# Substitutions in a minibinder against a MarR family regulator

The target is a MarR family transcriptional regulator from Pseudomonadota: MSQYNHHQSLGHLTGLASRLFNRLLTTRFKGAGIDMTAEQWGVVLLLRNNGALSQSQICELLYLEKSSVSRSIDGLEKRGWTERKPSPTDSRSKLVVLTEKSLETVGTCANIASLVLQEAQQNLADADLDNSKQQLSNVVANLRKLNGQI

The starting design is a 94-residue minibinder: MPVRLNAYWFEDDNLKKSIFRYPSLADLTDEAIDEAVEKVRQEVEAGVDVEELRKLILALREMARERGLAKGKSYVLVVKLPNGEPVQVYLKAE

Predicted starting complex, target first:
């Protein structure tokens, strides 16, 4: 019950929240017949928002190692969620894009993720939730600056 | 060999699409492309840069002509709407 002093740090809480959210979301995708992990959904959502990205761009935007991203993209491709295609403006580079299957499924995935968030955020007043999001966004901005990637 | 030109975009998280079918790649003429672009323009709430979309579809046709287009093969390009949302366009052999 009571390791709250050490386990109330923002670093611990954000890491734990992320892992718990990802585990639940992956379970909910599986229950809906969607063969995708929460980590893979992160890549799919990034592509939904940006259209097409190189693997290097995905690594940069998600702050993930090349090997981790490569494994996620390989799994997505094996399941038909993404594909790699030559860039029309640079034939040496490959772009990752959503397949048509993925484009038609993203809305369902987003709805599932939204419901998981609603459950996780239950019993929070809207103003408190908004303030918490704002403060966490400020922390993210500070961390981006310290990492020198903005 | 029949070909499809499929355009996909989102409005308020709802997927929208326009699908155009042609009897062959040769039937994806400049006039056919202009007609497809105009139909997408009419359907996209946020507006679309017509010239940019036209260039994208011309590029897809050129990729198919240069690299071949066969059953199971497709080409895809993306253009951004003024609001930042992507429009993803496939050219596929059926």
């Amino acid at each position: 019950m009571s390791q709250y002093n050490h386990h109330q740090s923002l670093g611990h809480l954000t890491g734990l929240a992320s892992r718990l959210f990802n585990r639940l979301l992956t379970t909910r995708f599986k229950g809906a017949g969607i063969d995708m992990t929460a980590e893979q959904w992160g890549v799919v959502l990034l592509l939904r928002n940006n259209g097409a990205l190189s693997q290097s761009q995905i690594c940069e935007l998600l702050y993930l190692e090349k090997s981790s991203v490569s494994r996620s993209i390989d799994g997505l491709e094996k399941r038909g969620w993404t594909e790699r295609k030559p860039s029309p403006t640079d034939s040496r580079s490959k772009l990752v894009v959503l397949t048509e299957k993925s484009l038609e499924t993203v809305g369902t995935c987003a709805n599932i993720a939204s419901l998981v968030l609603q459950e996780a955020q239950q019993n929070l007043a809207d103003a408190d939730l908004d303030n918490s999001k704002q403060q966490l966004s400020n922390v993210v901005a500070n961390l981006r600056k310290l990492n020198g990637q903005i | 060999m029949p070909v499809r030109l499929n355009a996909y975009w989102f409005e308020d998280d709802n997927l929208k699409k326009s699908i155009f079918r042609y009897p062959s790649l040769a039937d994806l003429t400049d006039e056919a492309i202009d007609e497809a672009v105009e139909k997408v323009r009419q359907e996209v709430e946020a507006g679309v840069d017509v010239e940019e979309l036209r260039k994208l579809i011309l590029a897809l046709r050129e990729m198919a002509r240069e690299r071949g287009l066969a059953k199971g093969k497709s080409y895809v390009l993306v253009v951004k709407l003024p609001n930042g949302e992507p429009v993803q366009v496939y050219l596929k052999a059926e």

The site on the target spans helical residues Arg48 to Asn50, Glu100, Leu103 and Glu104, strand residues including Glu83, Lys85 and Leu98, and neighbouring loops holding Gly51 and Pro88.

Every structure here, and every gain, loss or tie, is a computational estimate rather than a measurement. Each candidate makes one substitution in the working design, the best binder so far.

## p.Leu15Arg

Problem. Leu15, in the binder's second strand, rests against target Leu103 and Glu104. Does p.Leu15Arg make this a better binder?

Solution. No, it is predicted to be a worse one. Arginine forms a salt bridge with target Glu104 but loses the Leu103 contact. An exposed ion pair probably cannot repay the lost hydrophobic packing.

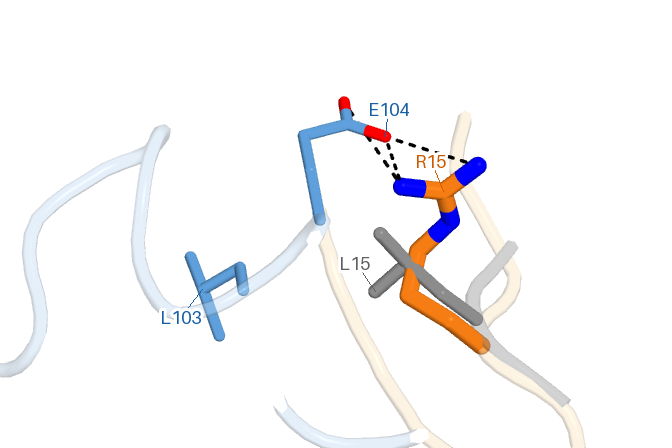
Binder p.Leu15Arg beside target Leu103 and Glu104, with the old side chain gray, the new one orange and target residues blue. In every panel, a dashed line is a polar contact in that particular model; only those that persist from model to model count as bonds in the text.

## p.Glu85Ile

Problem. Glu85, in the binder's fourth strand, forms a salt bridge with target Arg48. If the binder carried p.Glu85Ile, would binding get stronger?

Solution. No, predicted binding stays about the same. Isoleucine finds no lasting target contact, which suggests that the bridge contributes little.

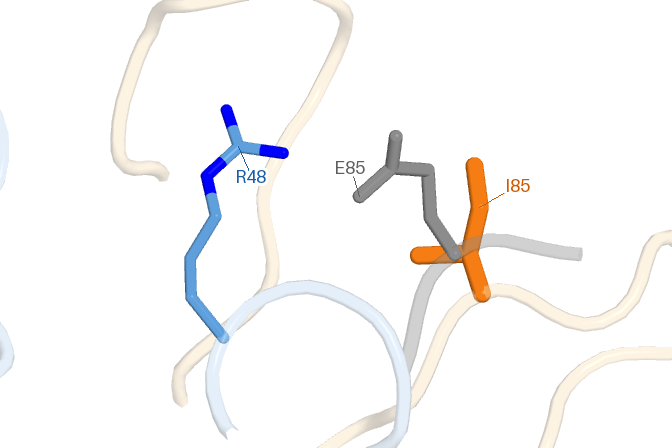
Binder p.Glu85Ile near target Arg48.

## p.Val78Ile

Problem. Val78, in the binder's third strand, lies against target Gly51. How would binding shift with p.Val78Ile?

Solution. In the model, it would probably not shift. The larger isoleucine also reaches target Ala52, while binder Tyr90 loses its hydrogen bond to target Glu83. The two changes may offset each other.

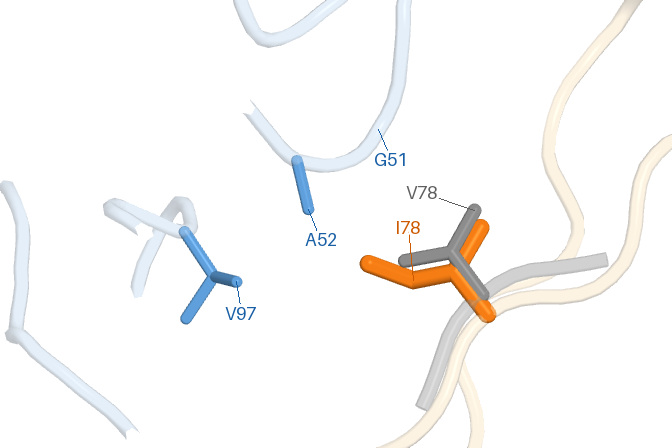
Binder p.Val78Ile with target Gly51, Ala52 and Val97.

## p.Glu85Gln

Problem. Binder Glu85 still pairs with target Arg48. Does p.Glu85Gln, which keeps the shape but removes the charge, hurt binding?

Solution. No, computed binding is essentially unchanged. Glutamine holds no steady contact with the target, so the charge again seems dispensable.

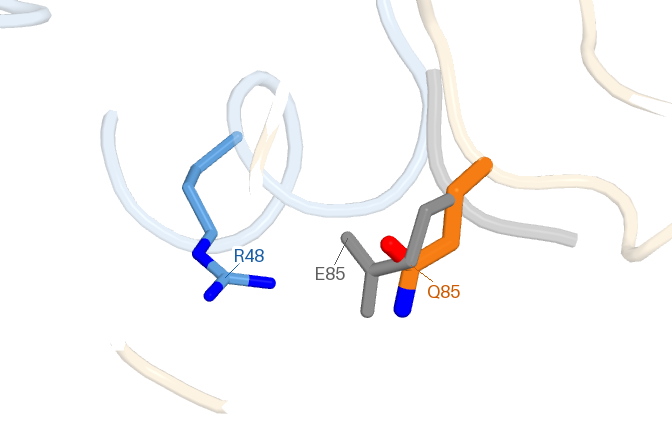
Binder p.Glu85Gln near target Arg48.

## p.Ser74Asp

Problem. Ser74, in the binder's third strand, makes a backbone hydrogen bond to target Lys85. Is the p.Ser74Asp candidate worse at binding than the working design?

Solution. No, it is predicted to be equivalent. Aspartate forms a salt bridge with target Lys85 but also sits close to the negative target Glu83. Attraction and repulsion plausibly cancel.

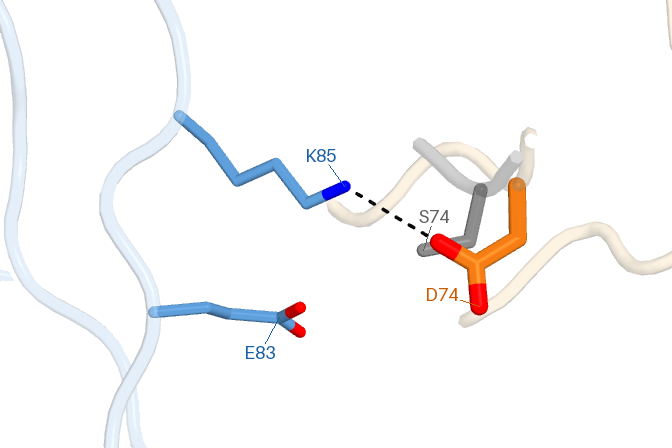
Binder p.Ser74Asp with target Glu83 and Lys85.

## p.Tyr90Arg

Problem. Tyr90, in the binder's fourth strand, hydrogen-bonds to target Glu83 and the Leu98 backbone, and leans on Glu100. Does p.Tyr90Arg make this a better binder?

Solution. Yes, the model says it does, and this candidate becomes the working design. Arginine keeps the contacts with target Leu98 and Glu100 and turns the Glu83 hydrogen bond into a salt bridge. A long, positive hydrogen-bond donor likely suits this acidic patch better than a neutral one.

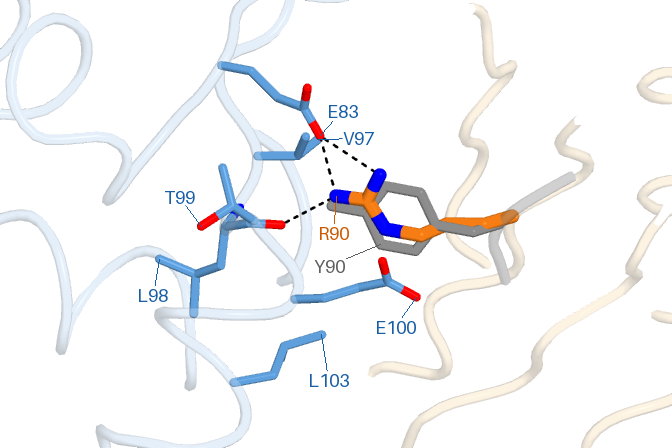
Binder p.Tyr90Arg among target Glu83, Leu98, Glu100 and their neighbours.

## p.Phe10Met

Problem. Phe10, in the binder's first strand, nestles against target Arg48, Leu103 and Val106. If the binder carried p.Phe10Met, would binding get stronger?

Solution. No, it is expected to weaken instead, so phenylalanine stays. Methionine still meets target Arg48 and Val106 but misses Leu103. A slim, flexible chain probably covers this surface less well than a broad ring.

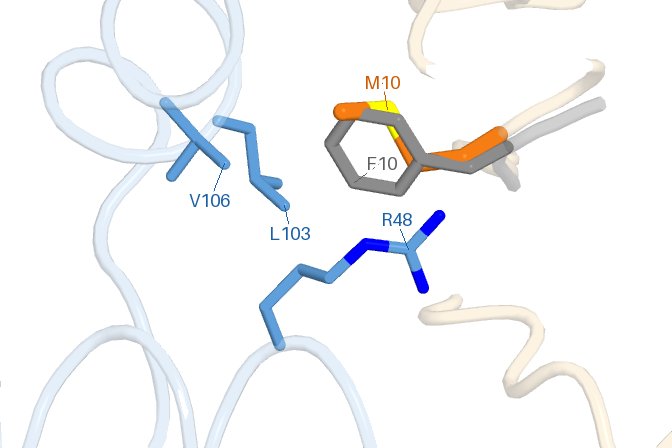
Binder p.Phe10Met with target Arg48, Leu103 and Val106.

## p.Arg67Asn

Problem. Arg67, in the binder's second helix, only grazes target Pro86 and Ser91. How would binding shift with p.Arg67Asn?

Solution. The prediction is that it would probably not shift. The shorter asparagine makes no persistent target contact, but there was apparently little to lose.

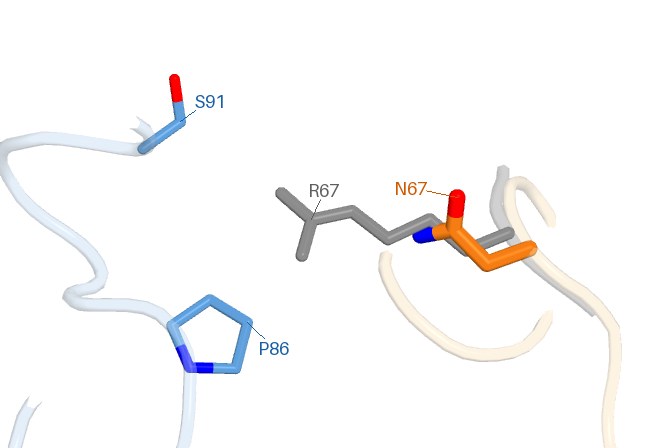
Binder p.Arg67Asn near target Pro86 and Ser91.

## p.Leu77Gly

Problem. Leu77, in the binder's third strand, sits against target Pro88. Does p.Leu77Gly hurt binding?

Solution. No, it is predicted to help, and the working design now carries Gly77 alongside Arg90. Glycine itself hardly reaches target Pro88, but the binder's second helix comes into contact: Leu56 and Leu60 meet target Pro88, and Met63 meets target Pro86. Removing the leucine side chain seems to make room for the target's loop to settle against these hydrophobic residues.

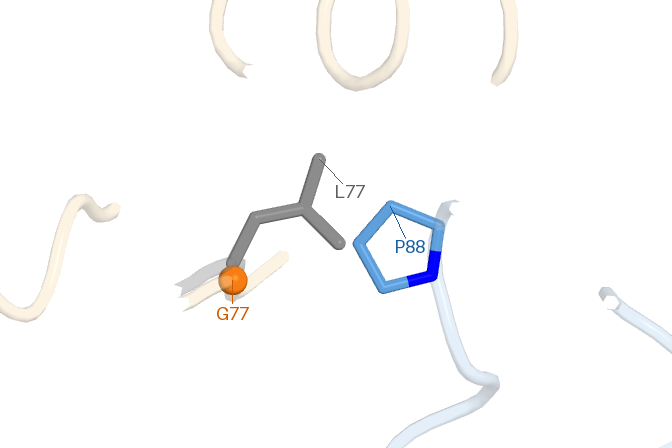
Binder p.Leu77Gly beside target Pro88.

## p.Glu85Asp

Problem. Binder Glu85 retains its salt bridge to target Arg48. Is the p.Glu85Asp candidate worse at binding than the working design?

Solution. No, the two are equivalent in the model. Aspartate keeps the charge but forms no stable contact, perhaps because it is too short. As with isoleucine and glutamine, losing this bridge carries no evident cost.

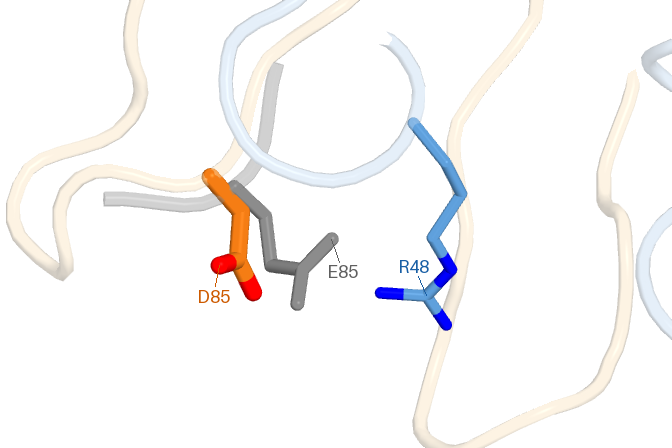
Binder p.Glu85Asp near target Arg48.

## p.Arg90Tyr

Problem. Binder Arg90 forms a salt bridge with target Glu83, hydrogen-bonds to the Leu98 backbone and touches Glu100. With Gly77 in place, does p.Arg90Tyr make this a better binder?

Solution. No, the prediction is a worse one, and arginine stays. Tyrosine keeps the same partners but offers target Glu83 only a hydrogen bond. A new contact between binder Met63 and target Ser87 does not compensate. Arginine is thus favored with either leucine or glycine at binder position 77, probably for its charge.

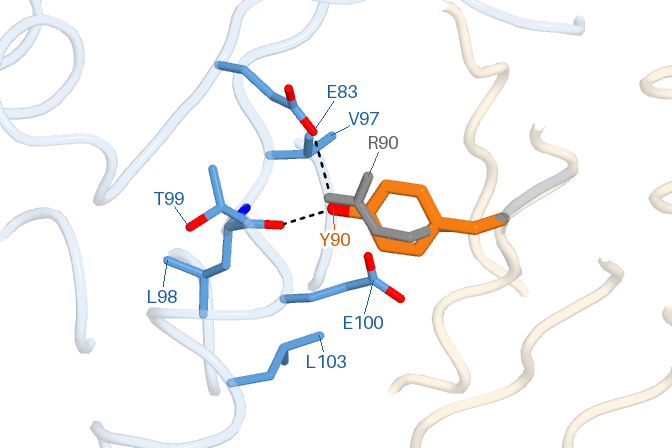
Binder p.Arg90Tyr among target Glu83, Leu98, Glu100 and their neighbours.

## p.Arg67Thr

Problem. In the present working design, binder Arg67 hydrogen-bonds to target Ser91. If the binder carried p.Arg67Thr, would binding get stronger?

Solution. No, modelled binding stays about the same. Threonine has no regular partner on the target. The lost hydrogen bond may be worth little because water can take its place.

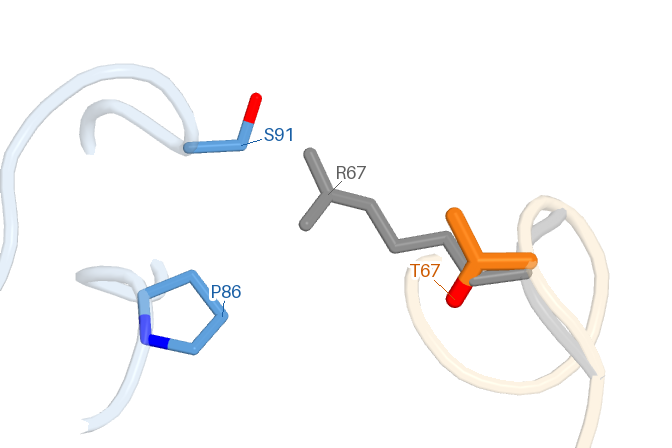
Binder p.Arg67Thr near target Pro86 and Ser91.

## p.Asn6Ile

Problem. Asn6, in the binder's first strand, hydrogen-bonds to target Glu100. How would binding shift with p.Asn6Ile?

Solution. By this estimate, it would probably not shift. Isoleucine merely brushes target Glu100, and binder Lys17 loses its salt bridge to target Glu104. The contacts alone do not explain why these losses are tolerated.

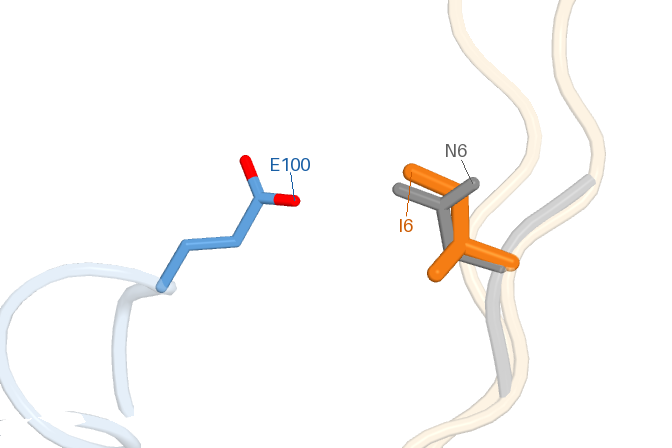
Binder p.Asn6Ile beside target Glu100.

## p.Lys92Asp

Problem. Lys92, in the binder's fourth strand, forms a salt bridge with target Glu100. Does p.Lys92Asp hurt binding?

Solution. No, predicted binding is essentially unchanged. Aspartate puts a like charge near target Glu100, and binder Asn6 loses its hydrogen bond to that residue. Both changes look unfavorable, so the contacts leave this result unexplained.

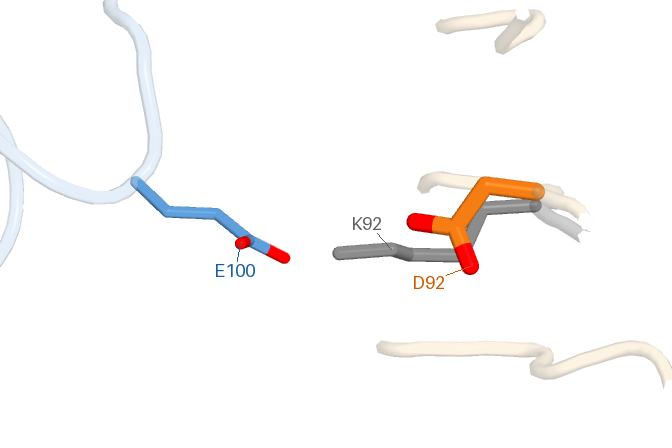
Binder p.Lys92Asp beside target Glu100.

## p.Lys80Leu

Problem. Lys80, in the binder's third strand, lies along target Asn50. Is the p.Lys80Leu candidate worse at binding than the working design?

Solution. No, it is computed to be equivalent. Leucine only skims target Asn50, suggesting that the lysine's contact matters little.

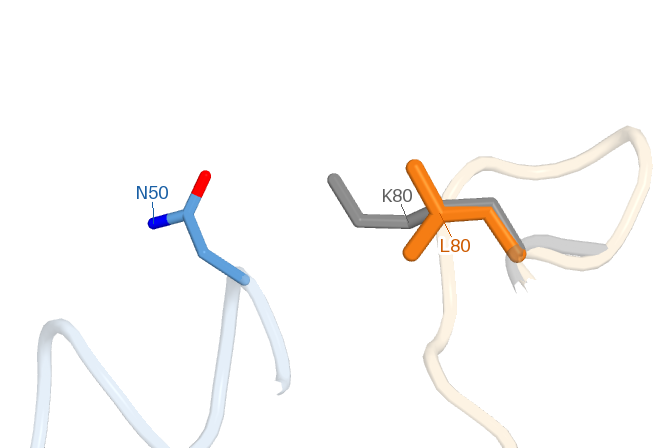
Binder p.Lys80Leu beside target Asn50.

## What this target wants from a binder

The best design overall carries p.Leu77Gly and p.Tyr90Arg: MPVRLNAYWFEDDNLKKSIFRYPSLADLTDEAIDEAVEKVRQEVEAGVDVEELRKLILALREMARERGLAKGKSYVGVVKLPNGEPVQVRLKAE

It is predicted to bind far better than the starting design, with a confidently modelled interface.

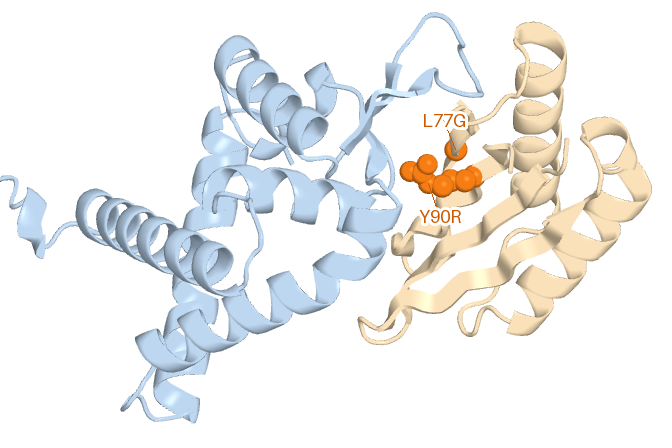
The final complex, with the target pale blue, the binder pale orange and side chains that differ from the start as orange spheres.

The predictions favor arginine at binder position 90, where it pairs with target Glu83 and reaches the Leu98 backbone. They favor glycine at 77, which appears to let binder Leu56, Leu60 and Met63 pack around target Pro86 and Pro88. They also favor substantial hydrophobic side chains over target Leu103, with phenylalanine at binder position 10 and leucine at 15.

Binder Tyr8 also covers target Leu103, and binder Gln88 bonds to the target's Leu98 backbone, but neither is varied here. Binder positions 6, 67, 74, 78, 80, 85 and 92 tolerate the substitutions tried without predicted gain.

The predictions argue against uncovering target Leu103, crowding target Pro88 with leucine at binder position 77, or replacing binder Arg90 with neutral tyrosine. They also caution against valuing every salt bridge equally: the one to target Glu83 accompanies a computed gain, while those from binder Glu85 and Lys92 can each be lost with no clear effect.